Side chains at the interface of a minibinder and a beta/gamma crystallin

The surface this minibinder covers on its target, a beta/gamma crystallin from Nonomuraea, consists of beta strands and the loops around them. The strands offer backbone groups for hydrogen bonding, and the loops present nonpolar side chains among polar and charged ones. Every structure here is modelled, and every effect comes from comparing computed interfaces rather than from measurement.

Target sequence: MQTILHRTAGVLAGAAVLTAPAPATAETPYAQASALISPYGYLENGENVVRTWRVDEGEYCVALDHSVNLEETQAIHATVVGEYRTARVLSVHLGAPRCEDWRGGGDVIGVQSRDVFNHGRDTAFYLTVS

Starting binder: KKKLRLSKNTYIVVDEEKFVKEAKEYGGGDAKAVAKTLSKSMQGMTEEHFQQLVEFFEEILKQ

The two are predicted to dock like this:
């Protein structure tokens, strides 16, 4: 019942707690998107990620659903999944040039995985957008 | 693992253990050299960003 809506307003500086706080309910605001990406660029599992692909060794694109708002993103995290003999330095870039051909309407995140010599290395990784 | 945020759009994430081992064995443990090498493929690098990257790697290599 909506009406309701209104009543609460003026009097309830402290009583706002009496209305259902935002059905903050079923929503979990901790992550807008997540993805587990294979070394070959396949999306193994994820939320609000439309497609992933590999553009070069160790170089990936992660296309987001348009429900994801990068302007309000507080953090993007990536972590290596699995064990590798050599170091993997992940760099995460919004709007990566090598991903510009994406036509799906949402934003794209570029991820590069490189060793200390700056050589691309195929790497499984987990990505979250908060 | 350690993370550095260079800007709103750019993050660096490092597996410290593997990084330290490889950088010391092959790069002599020179944080500036490693940062210079890796920055070649990074977008939008300013001098300030480069210095932040150097400091980040210096902290990691102290371990």
């Amino acid at each position: 019942m909506q009406t309701i809506l209104h009543r609460t307003a003026g009097v309830l500086a402290g009583a706002a707690v009496l209305t259902a706080p935002a059905p903050a309910t079923a929503e979990t605001p901790y992550a807008q998107a997540s993805a587990l990406i294979s070394p070959y660029g396949y999306l193994e599992n994820g939320e609000n990620v439309v497609r992933t692909w590999r553009v070069d060794e160790g170089e990936y694109c992660v296309a987001l659903d348009h429900s994801v708002n990068l302007e309000e993103t507080q953090a993007i995290h990536a972590t290596v999944v699995g064990e590798y003999r050599t170091a993997r330095v992940l760099s995460v870039h919004l709007g990566a040039p090598r991903c510009e051909d994406w036509r799906g309407g949402g934003d794209v995140i570029g991820v590069q995985s490189r060793d200390v010599f700056n050589h691309g290395r195929d790497t499984a990784f987990y990505l979250t957008v908060s | 693992k350690k993370k550095l945020r260079l800007s709103k759009n750019t993050y660096i994430v490092v597996d410290e253990e593997k990084f330290v081992k490889e950088a010391k064995e092959y790069g002599g443990g020179d944080a500036k050299a490693v940062a210079k090498t890796l920055s070649k493929s990074m977008q939008g690098m300013t001098e300030e960003h480069f210095q932040q990257l150097v400091e980040f790697f210096e902290e990691i290599l102290k371990q």

The binder pairs its second strand with target Leu90 and Val92, and rests two helices against the target loop carrying Val116, Phe117 and Asn118. Throughout, residues numbered up to 63 are the binder's, and those from 70 upward are the target's. Each variant is made from and compared with the reference, the best design so far.

We begin at the binder's tip, where Lys1 only grazes target Thr79. Is the effect of Lys1→Asn on affinity positive, negative, or null?

Prediction: Positive, and large. Asn1 lies against Thr79 and hydrogen bonds to the backbone of Val80. Further along, Val13 and Val14 gain contact with Leu90 and Val89, and Lys18 bonds to the backbone of Tyr84. A short amide probably suits this nearby backbone better than a long, flexible lysine. This variant becomes the reference.

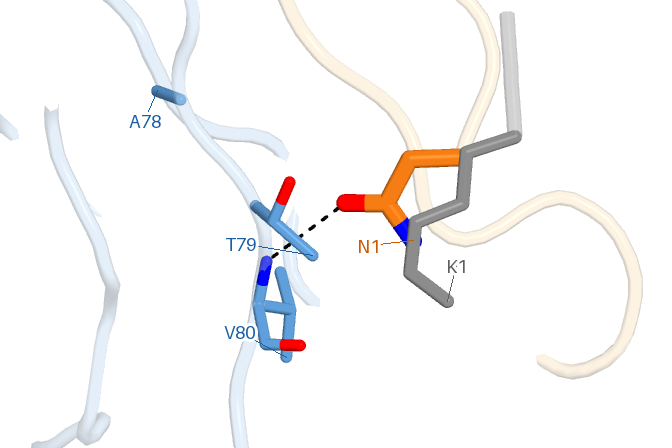
Lys1→Asn beside target Ala78, Thr79 and Val80, with the old side chain gray, the new one orange and target residues blue. Throughout, dashed lines are the polar contacts of just the one model drawn; some don't hold up in repeat predictions, and the text doesn't count them.

Tyr11, in the second strand, touches Ile76 and pairs with the backbone of Val92. In the first helix, Lys18 contacts Tyr84 and Ala87, and Tyr26 leans on Phe117. What's the binding outcome of Tyr11→Leu, Lys18→Gly and Tyr26→Phe together?

Prediction: A large reduction. The binder can no longer be placed reliably, and the reference stays. Glycine may loosen the helix as well as remove the lysine's contacts, but the three effects cannot be separated.

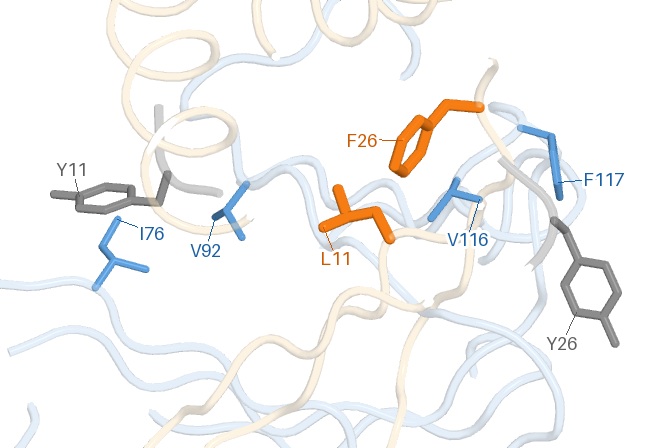
Tyr11→Leu and Tyr26→Phe, overlaid on the reference pose near target Ile76, Val92 and Phe117.

Lys8, in a loop, brushes Glu71 and Leu94. Glu22, in the first helix, nestles among Thr86, Ala87, Val116 and Phe117, bonding to the backbones of Ala87 and Val116 close to the negative Asp115. Is Lys8→Phe with Glu22→Arg likely to harm binding?

Prediction: Yes, likely very harmful. No dependable arrangement emerges. Arginine looks attractive beside Asp115, but it cannot accept hydrogen bonds from backbone amides as glutamate can. That may outweigh the charge, although Phe8 could also contribute.

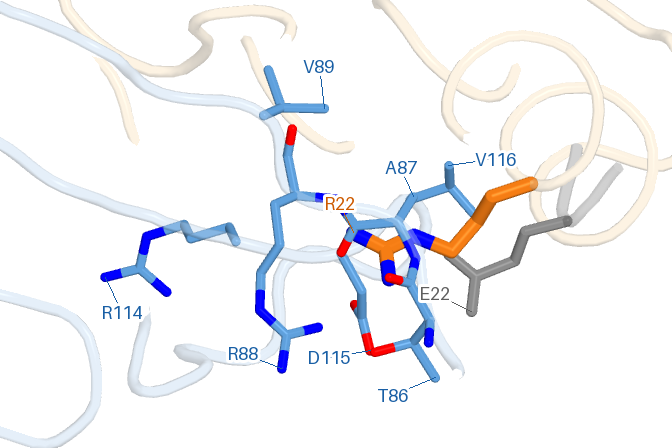
Glu22→Arg, overlaid on the reference pose near target Ala87, Asp115 and Val116.

Return to Tyr11, lying against Ile76, and add Thr37 of the second helix, which touches Phe117 and bonds through its backbone to Asn118. Do Tyr11→Ile and Thr37→Leu have a positive, negative, or null effect on affinity?

Prediction: Positive. Both positions keep their contacts, while the backbone of Ser41 gains a bond to Gln112 and Lys3 loses one to Ile76. The aliphatic side chains plausibly fit their nonpolar neighbours better, though neither earns the credit alone. Both pass into the new reference.

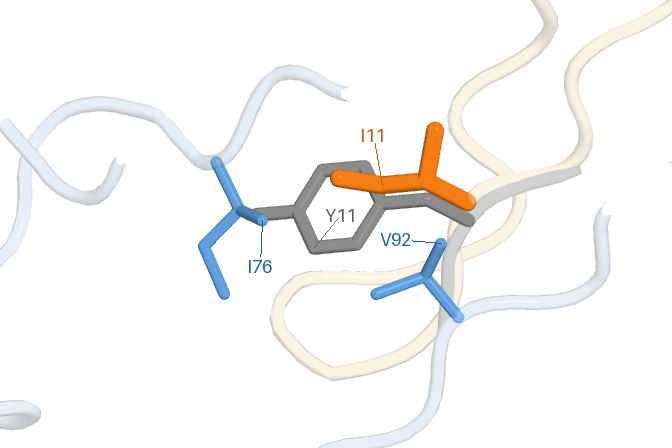
Tyr11→Ile beside target Ile76 and Val92.

Lys18 bonds to the backbone of Tyr84, while Gly27, later in the same helix, scarcely reaches Phe117. What happens to binding with Lys18→Leu and Gly27→Tyr?

Prediction: A large reduction. Leu18 settles on Thr86 and Ala87, and Tyr27 contacts Val116 and Phe117, bonding to the Val116 backbone. But the binder shifts, Glu22 loses its own bond to Val116, and Thr10 leaves His93. The added packing apparently fails to repay what is lost.

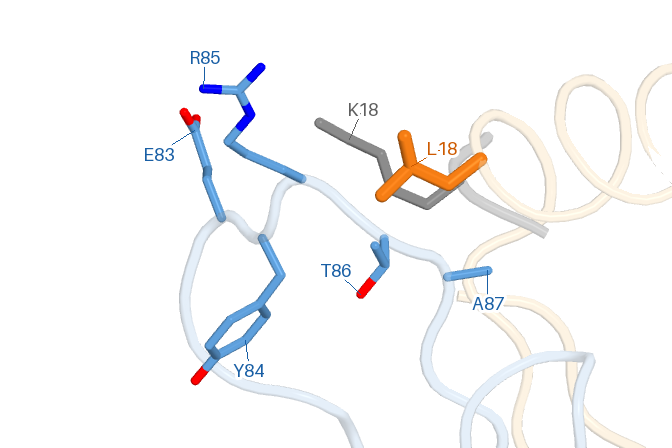
Lys18→Leu beside the target loop from Glu83 to Ala87.

Now take Gly27→Tyr alone, replacing the glycine at the fringe of Phe117. Is it likely to be harmful to binding?

Prediction: No, likely neutral, so the reference stands. Tyr27 again touches Val116 and Phe117 and bonds to the Val116 backbone as Glu22 lets go, which looks like an even trade. This points to Lys18→Leu as the cost in the previous pair, at least alongside Tyr27, perhaps because leucine cannot bond to Tyr84.

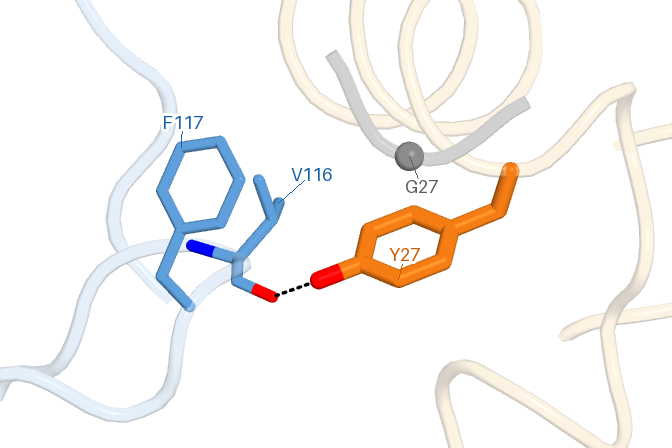
Gly27→Tyr beside target Val116 and Phe117.

Asn9, in the loop before the second strand, touches Leu94 and pairs with its backbone. Ile12, within that strand, rests on Ser91. Is the effect of Asn9→Phe with Ile12→Ser positive, negative, or null?

Prediction: Strongly negative. Phe9 moves onto His93 and the strand pairing slips, so that Thr10, Ser12 and Val14 bond to the backbones of Val92, Leu90 and Arg88. Asn1 loses Thr79 and Val80. Either substitution might favor this shifted register, which seems to suit the rest of the binder poorly.

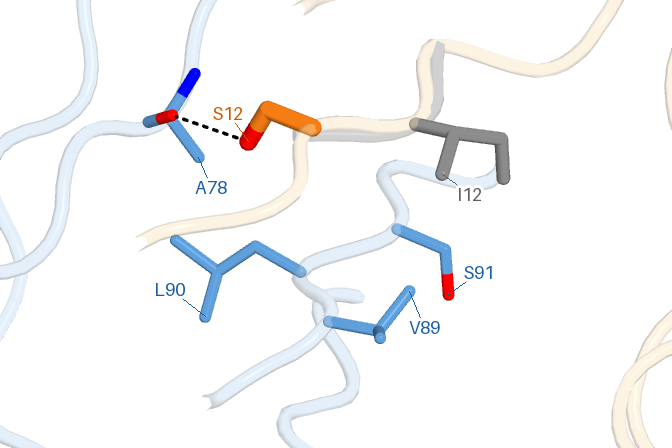
Ile12→Ser near target Ala78, Val89, Leu90 and Ser91.

Val13 pairs with Leu90 and fits against both it and Ala78, while Val34, in the second helix, touches Val116. What's the binding outcome of Val13→Ile with Val34→Tyr?

Prediction: A large reduction. Both new residues keep the old partners, so their own contacts do not explain it. Elsewhere, Asn1 comes away from Thr79 and Val80, and Glu22 stops packing against Ala87. Extra bulk at either site may nudge the binder out of place.

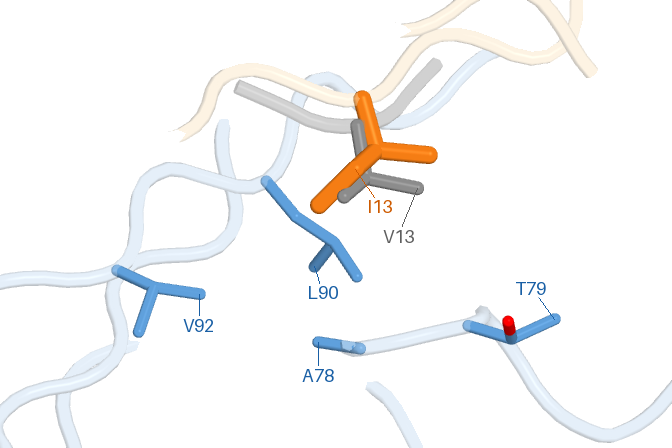
Val13→Ile among target Ala78, Thr79, Leu90 and Val92.

Leu38, also in the second helix, sits against Val89 and Asn118. Is Leu38→Arg likely to hurt binding?

Prediction: Yes, likely severely. The binder finds no convincing position, and here a single substitution is responsible. Arginine probably forces a long, charged side chain into a sheltered spot beside Val89, where it would shed water with little compensation.

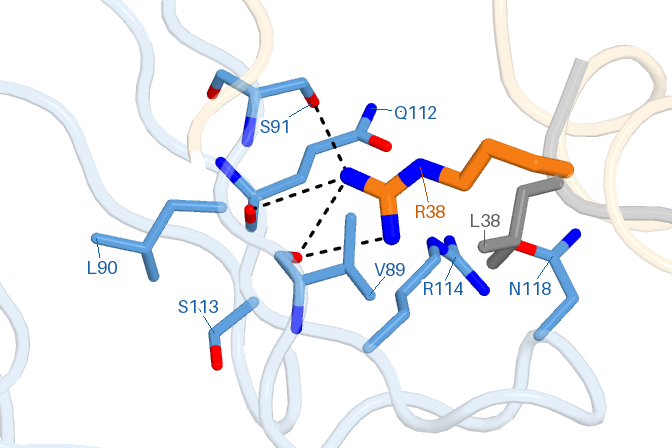
Leu38→Arg near target Val89, Arg114 and Asn118.

Val14, in the second strand, touches Val89. Glu22 bonds to Ala87 and Val116, and Leu37 contacts Phe117 and Asn118. Are Val14→Trp, Glu22→Tyr and Leu37→Ile together positive, negative, or null for affinity?

Prediction: Negative, by a wide margin. The complex is too uncertain for us to read new contacts. Tryptophan may crowd the strand, tyrosine removes the carboxylate that links two target loops, and isoleucine suits a helix less well than leucine. Any of these could matter.

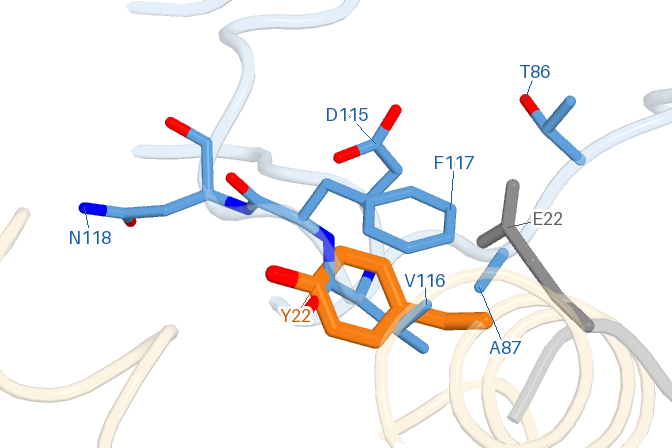
Glu22→Tyr, overlaid on the reference pose near target Thr86, Ala87, Val116 and Phe117.

Arg5, in the first strand, makes only glancing contact with Ala75 and Ile76. What does Arg5→Lys do to binding?

Prediction: No meaningful shift. Lys5 has no lasting contact with the target. The charge is preserved, and in this reference there seems to be little to lose. Arg5 stays.

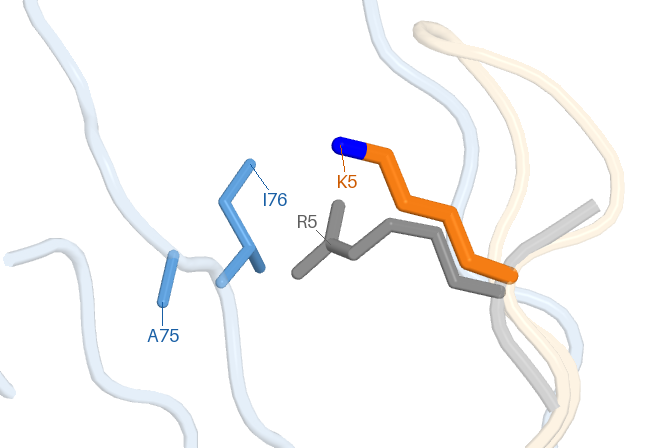
Arg5→Lys near target Ala75 and Ile76.

Ile11 touches Ile76 and pairs with Val92. Ser41, in the second helix, lies against Arg114 and hydrogen bonds to Gln112 and Asn118. Is Ile11→Val with Ser41→Leu likely to be harmful?

Prediction: Yes, likely very harmful to binding. No trustworthy pose remains. Leucine lacks serine's hydroxyl and needs more room in a polar corner, while valine offers Ile76 less surface. The damage could come from either or both.

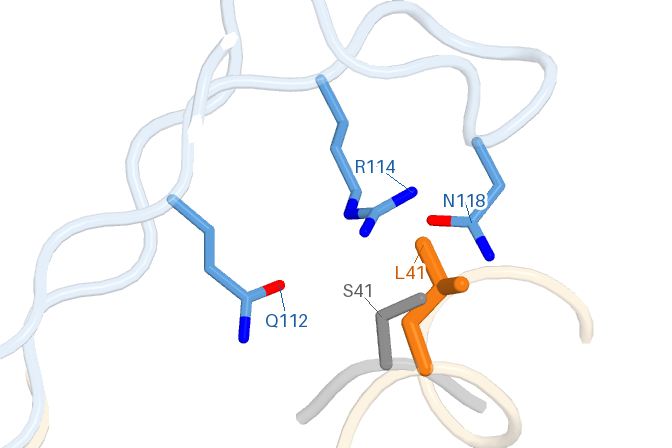
Ser41→Leu, overlaid on the reference pose near target Gln112, Arg114 and Asn118.

Stay with Ile11, its side chain on Ile76 and its backbone paired with Val92. Is the effect of Ile11→Ala on affinity positive, negative, or null?

Prediction: Strongly negative. Ala11 keeps the backbone bond but no longer reaches Ile76. Asn1 also loses its packing against Thr79, Thr10 leaves His93, and Glu22 loses its bond to Val116. Backbone pairing alone appears insufficient here, and a larger nonpolar side chain probably steadies the whole strand.

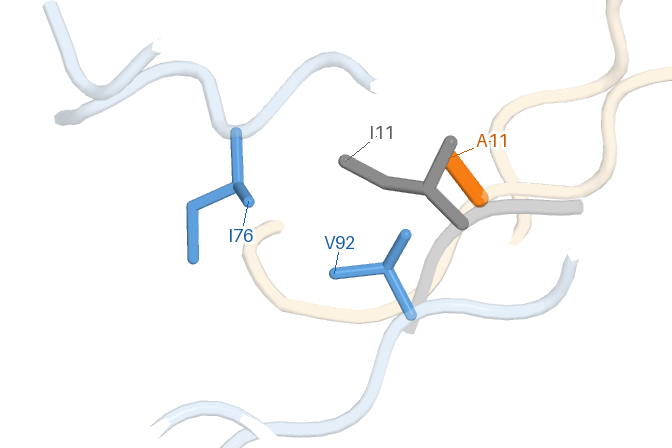
Ile11→Ala beside target Ile76 and Val92.

Lys8 still only skims Glu71 and Leu94, and Ile12 rests on Ser91. What's the binding outcome of Lys8→Met with Ile12→Tyr?

Prediction: A large reduction, with the binder's placement unresolved. Since Ile12 has the closer contact, an ill-fitting aromatic ring is a reasonable suspect, though this pair cannot establish that.

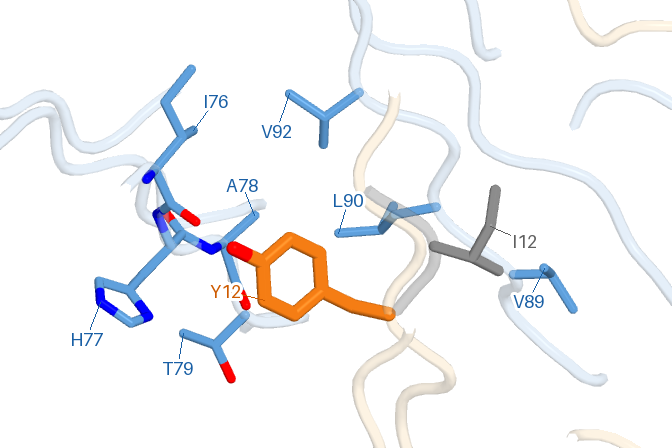
Ile12→Tyr, overlaid on the reference pose near target Val89, Leu90 and Val92.

Thr10, in the second strand, touches His93, and Val34 touches Val116. Phe50, in the third helix, has no persistent target contact. Are Thr10→Tyr, Val34→Ile and Phe50→Tyr likely to harm binding?

Prediction: No, likely beneficial. Tyr10 and Ile34 keep the same partners, perhaps covering them more fully, and Tyr50 remains off the interface. Arg5 gains a hydrogen bond to His77 as Lys3 trades His77 for the Ala78 backbone, and Lys8 bonds to the backbone of Leu70. Packing of Ile11 against Ile76 and of Val13 against Leu90 is lost. The credit cannot be divided, and all three substitutions enter the reference.

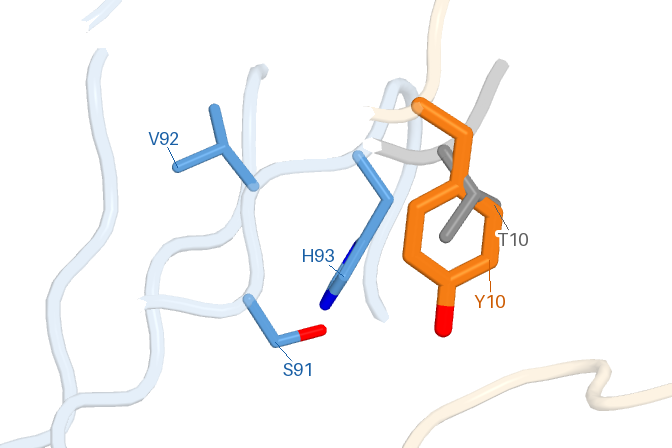
Thr10→Tyr beside target Ser91, Val92 and His93.

In this reference, Val14 lies against Val89 and Ile34 against Val116. Is Val14→Trp with Ile34→Met positive, negative, or null for affinity?

Prediction: Negative, and large. The binder has no well-defined seat. Both variants containing Trp14 fare badly, which suggests limited room beside Val89, but neither tests it alone.

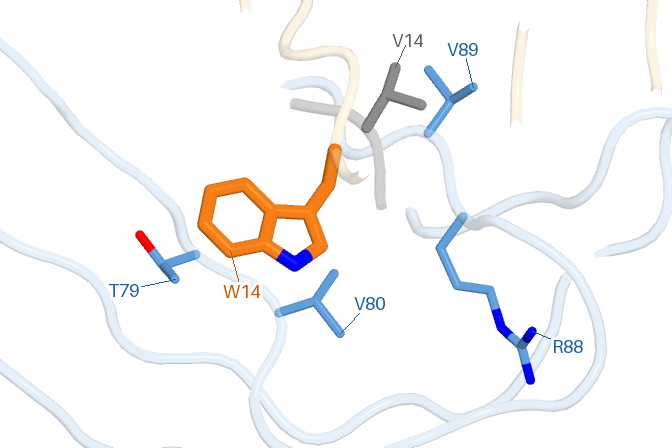
Val14→Trp near target Thr79, Val80, Arg88 and Val89.

Arg5 now bonds to His77 and the backbone of Ile76, while Glu22 still holds the backbones of Ala87 and Val116. How does binding respond to Arg5→Lys with Glu22→Arg?

Prediction: A large reduction, leaving no reliable contacts to inspect. Every variant that replaces Glu22 suffers, consistent with a need for its carboxylate. Yet we cannot assume Arg5→Lys is still harmless, because that arginine now has bonds to lose.

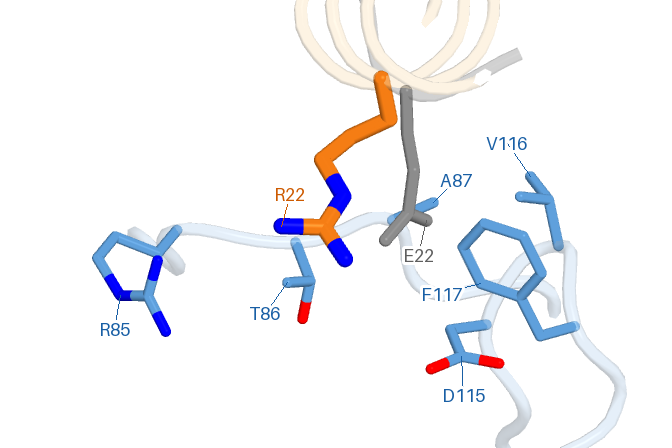
Glu22→Arg, overlaid on the reference pose near target Thr86, Ala87, Asp115 and Val116.

Tyr10 rests on His93, Ile34 on Val116, and Leu38 on Val89 and Asn118. Are Tyr10→Trp, Ile34→Leu and Leu38→Asp likely to be harmful to binding?

Prediction: Yes, likely very harmful. The two proteins reach no credible arrangement. Aspartate is the natural suspect, since arginine alone is also poorly tolerated at position 38 and either charge would sit badly against Val89. The other substitutions may add to the loss.

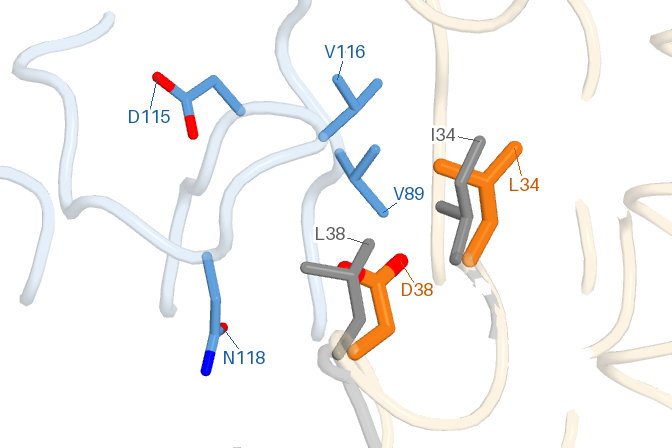
Leu38→Asp and Ile34→Leu, overlaid on the reference pose near target Val89, Asp115, Val116 and Asn118.

Consider Ile12 again, still against Ser91. Is the effect of Ile12→Tyr by itself positive, negative, or null?

Prediction: Strongly negative. Tyr12 gives up Ser91 and merely brushes Val89 and Leu90. Asn1 loses Thr79 and Val80, and Lys3 loses its bond to Ala78. The ring seems unable to fit where isoleucine does, which could also account for the earlier result with Lys8→Met.

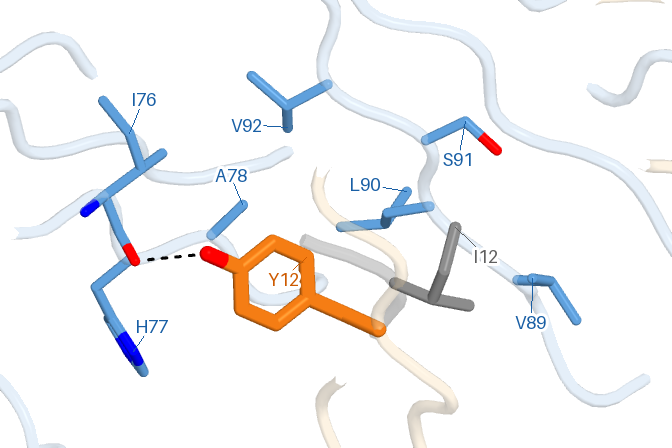
Ile12→Tyr near target Val89, Leu90, Ser91 and Val92.

The best design overall is therefore the current reference, carrying Lys1→Asn, Thr10→Tyr, Tyr11→Ile, Val34→Ile, Thr37→Leu and Phe50→Tyr. It is predicted to bind far better than the start, with a confidently modelled interface.

Final binder: NKKLRLSKNYIIVVDEEKFVKEAKEYGGGDAKAIAKLLSKSMQGMTEEHYQQLVEFFEEILKQ

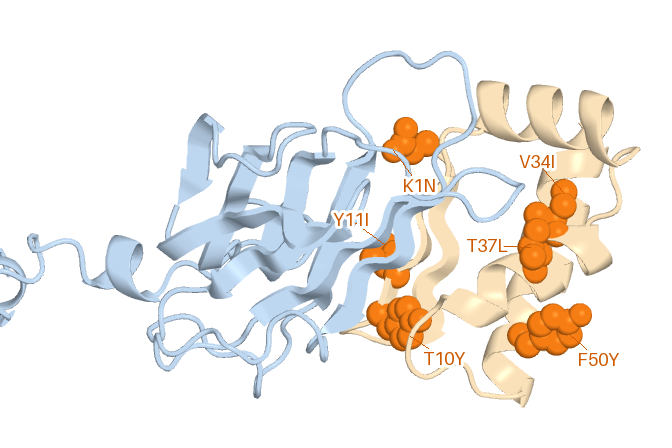
The whole final complex, with the target pale blue, the binder pale orange and the side chains that differ from the start as orange spheres.

So what does this target want from a binder? The predictions favor a strand held in register, with the backbones of binder residues 9, 11, 13 and 15 paired to target Leu94, Val92, Leu90 and Arg88. Along it they favor branched nonpolar side chains, isoleucine at 11 and 12 and valine at 13 and 14, with room for tyrosine at 10 against His93. At the tip, they prefer a short polar asparagine that bonds to Thr79 and Val80.

On the helices, they favor nonpolar surface from Phe19, Tyr26, Ile34, Leu37 and Leu38 around target Val89, Val116 and Phe117. Polar anchors border this patch: Lys18 bonds to Tyr84 and forms a salt bridge with Glu83, Glu22 links the backbones of Ala87 and Val116, and the small Ser41 meets Gln112 and Asn118.

The predictions argue most directly against alanine at 11, tyrosine at 12 and arginine at 38, each tested alone. With less certainty, because the substitutions come in groups, they also discourage tryptophan at 14, aspartate at 38, and giving up the hydrogen-bonding side chains at 18, 22 and 41.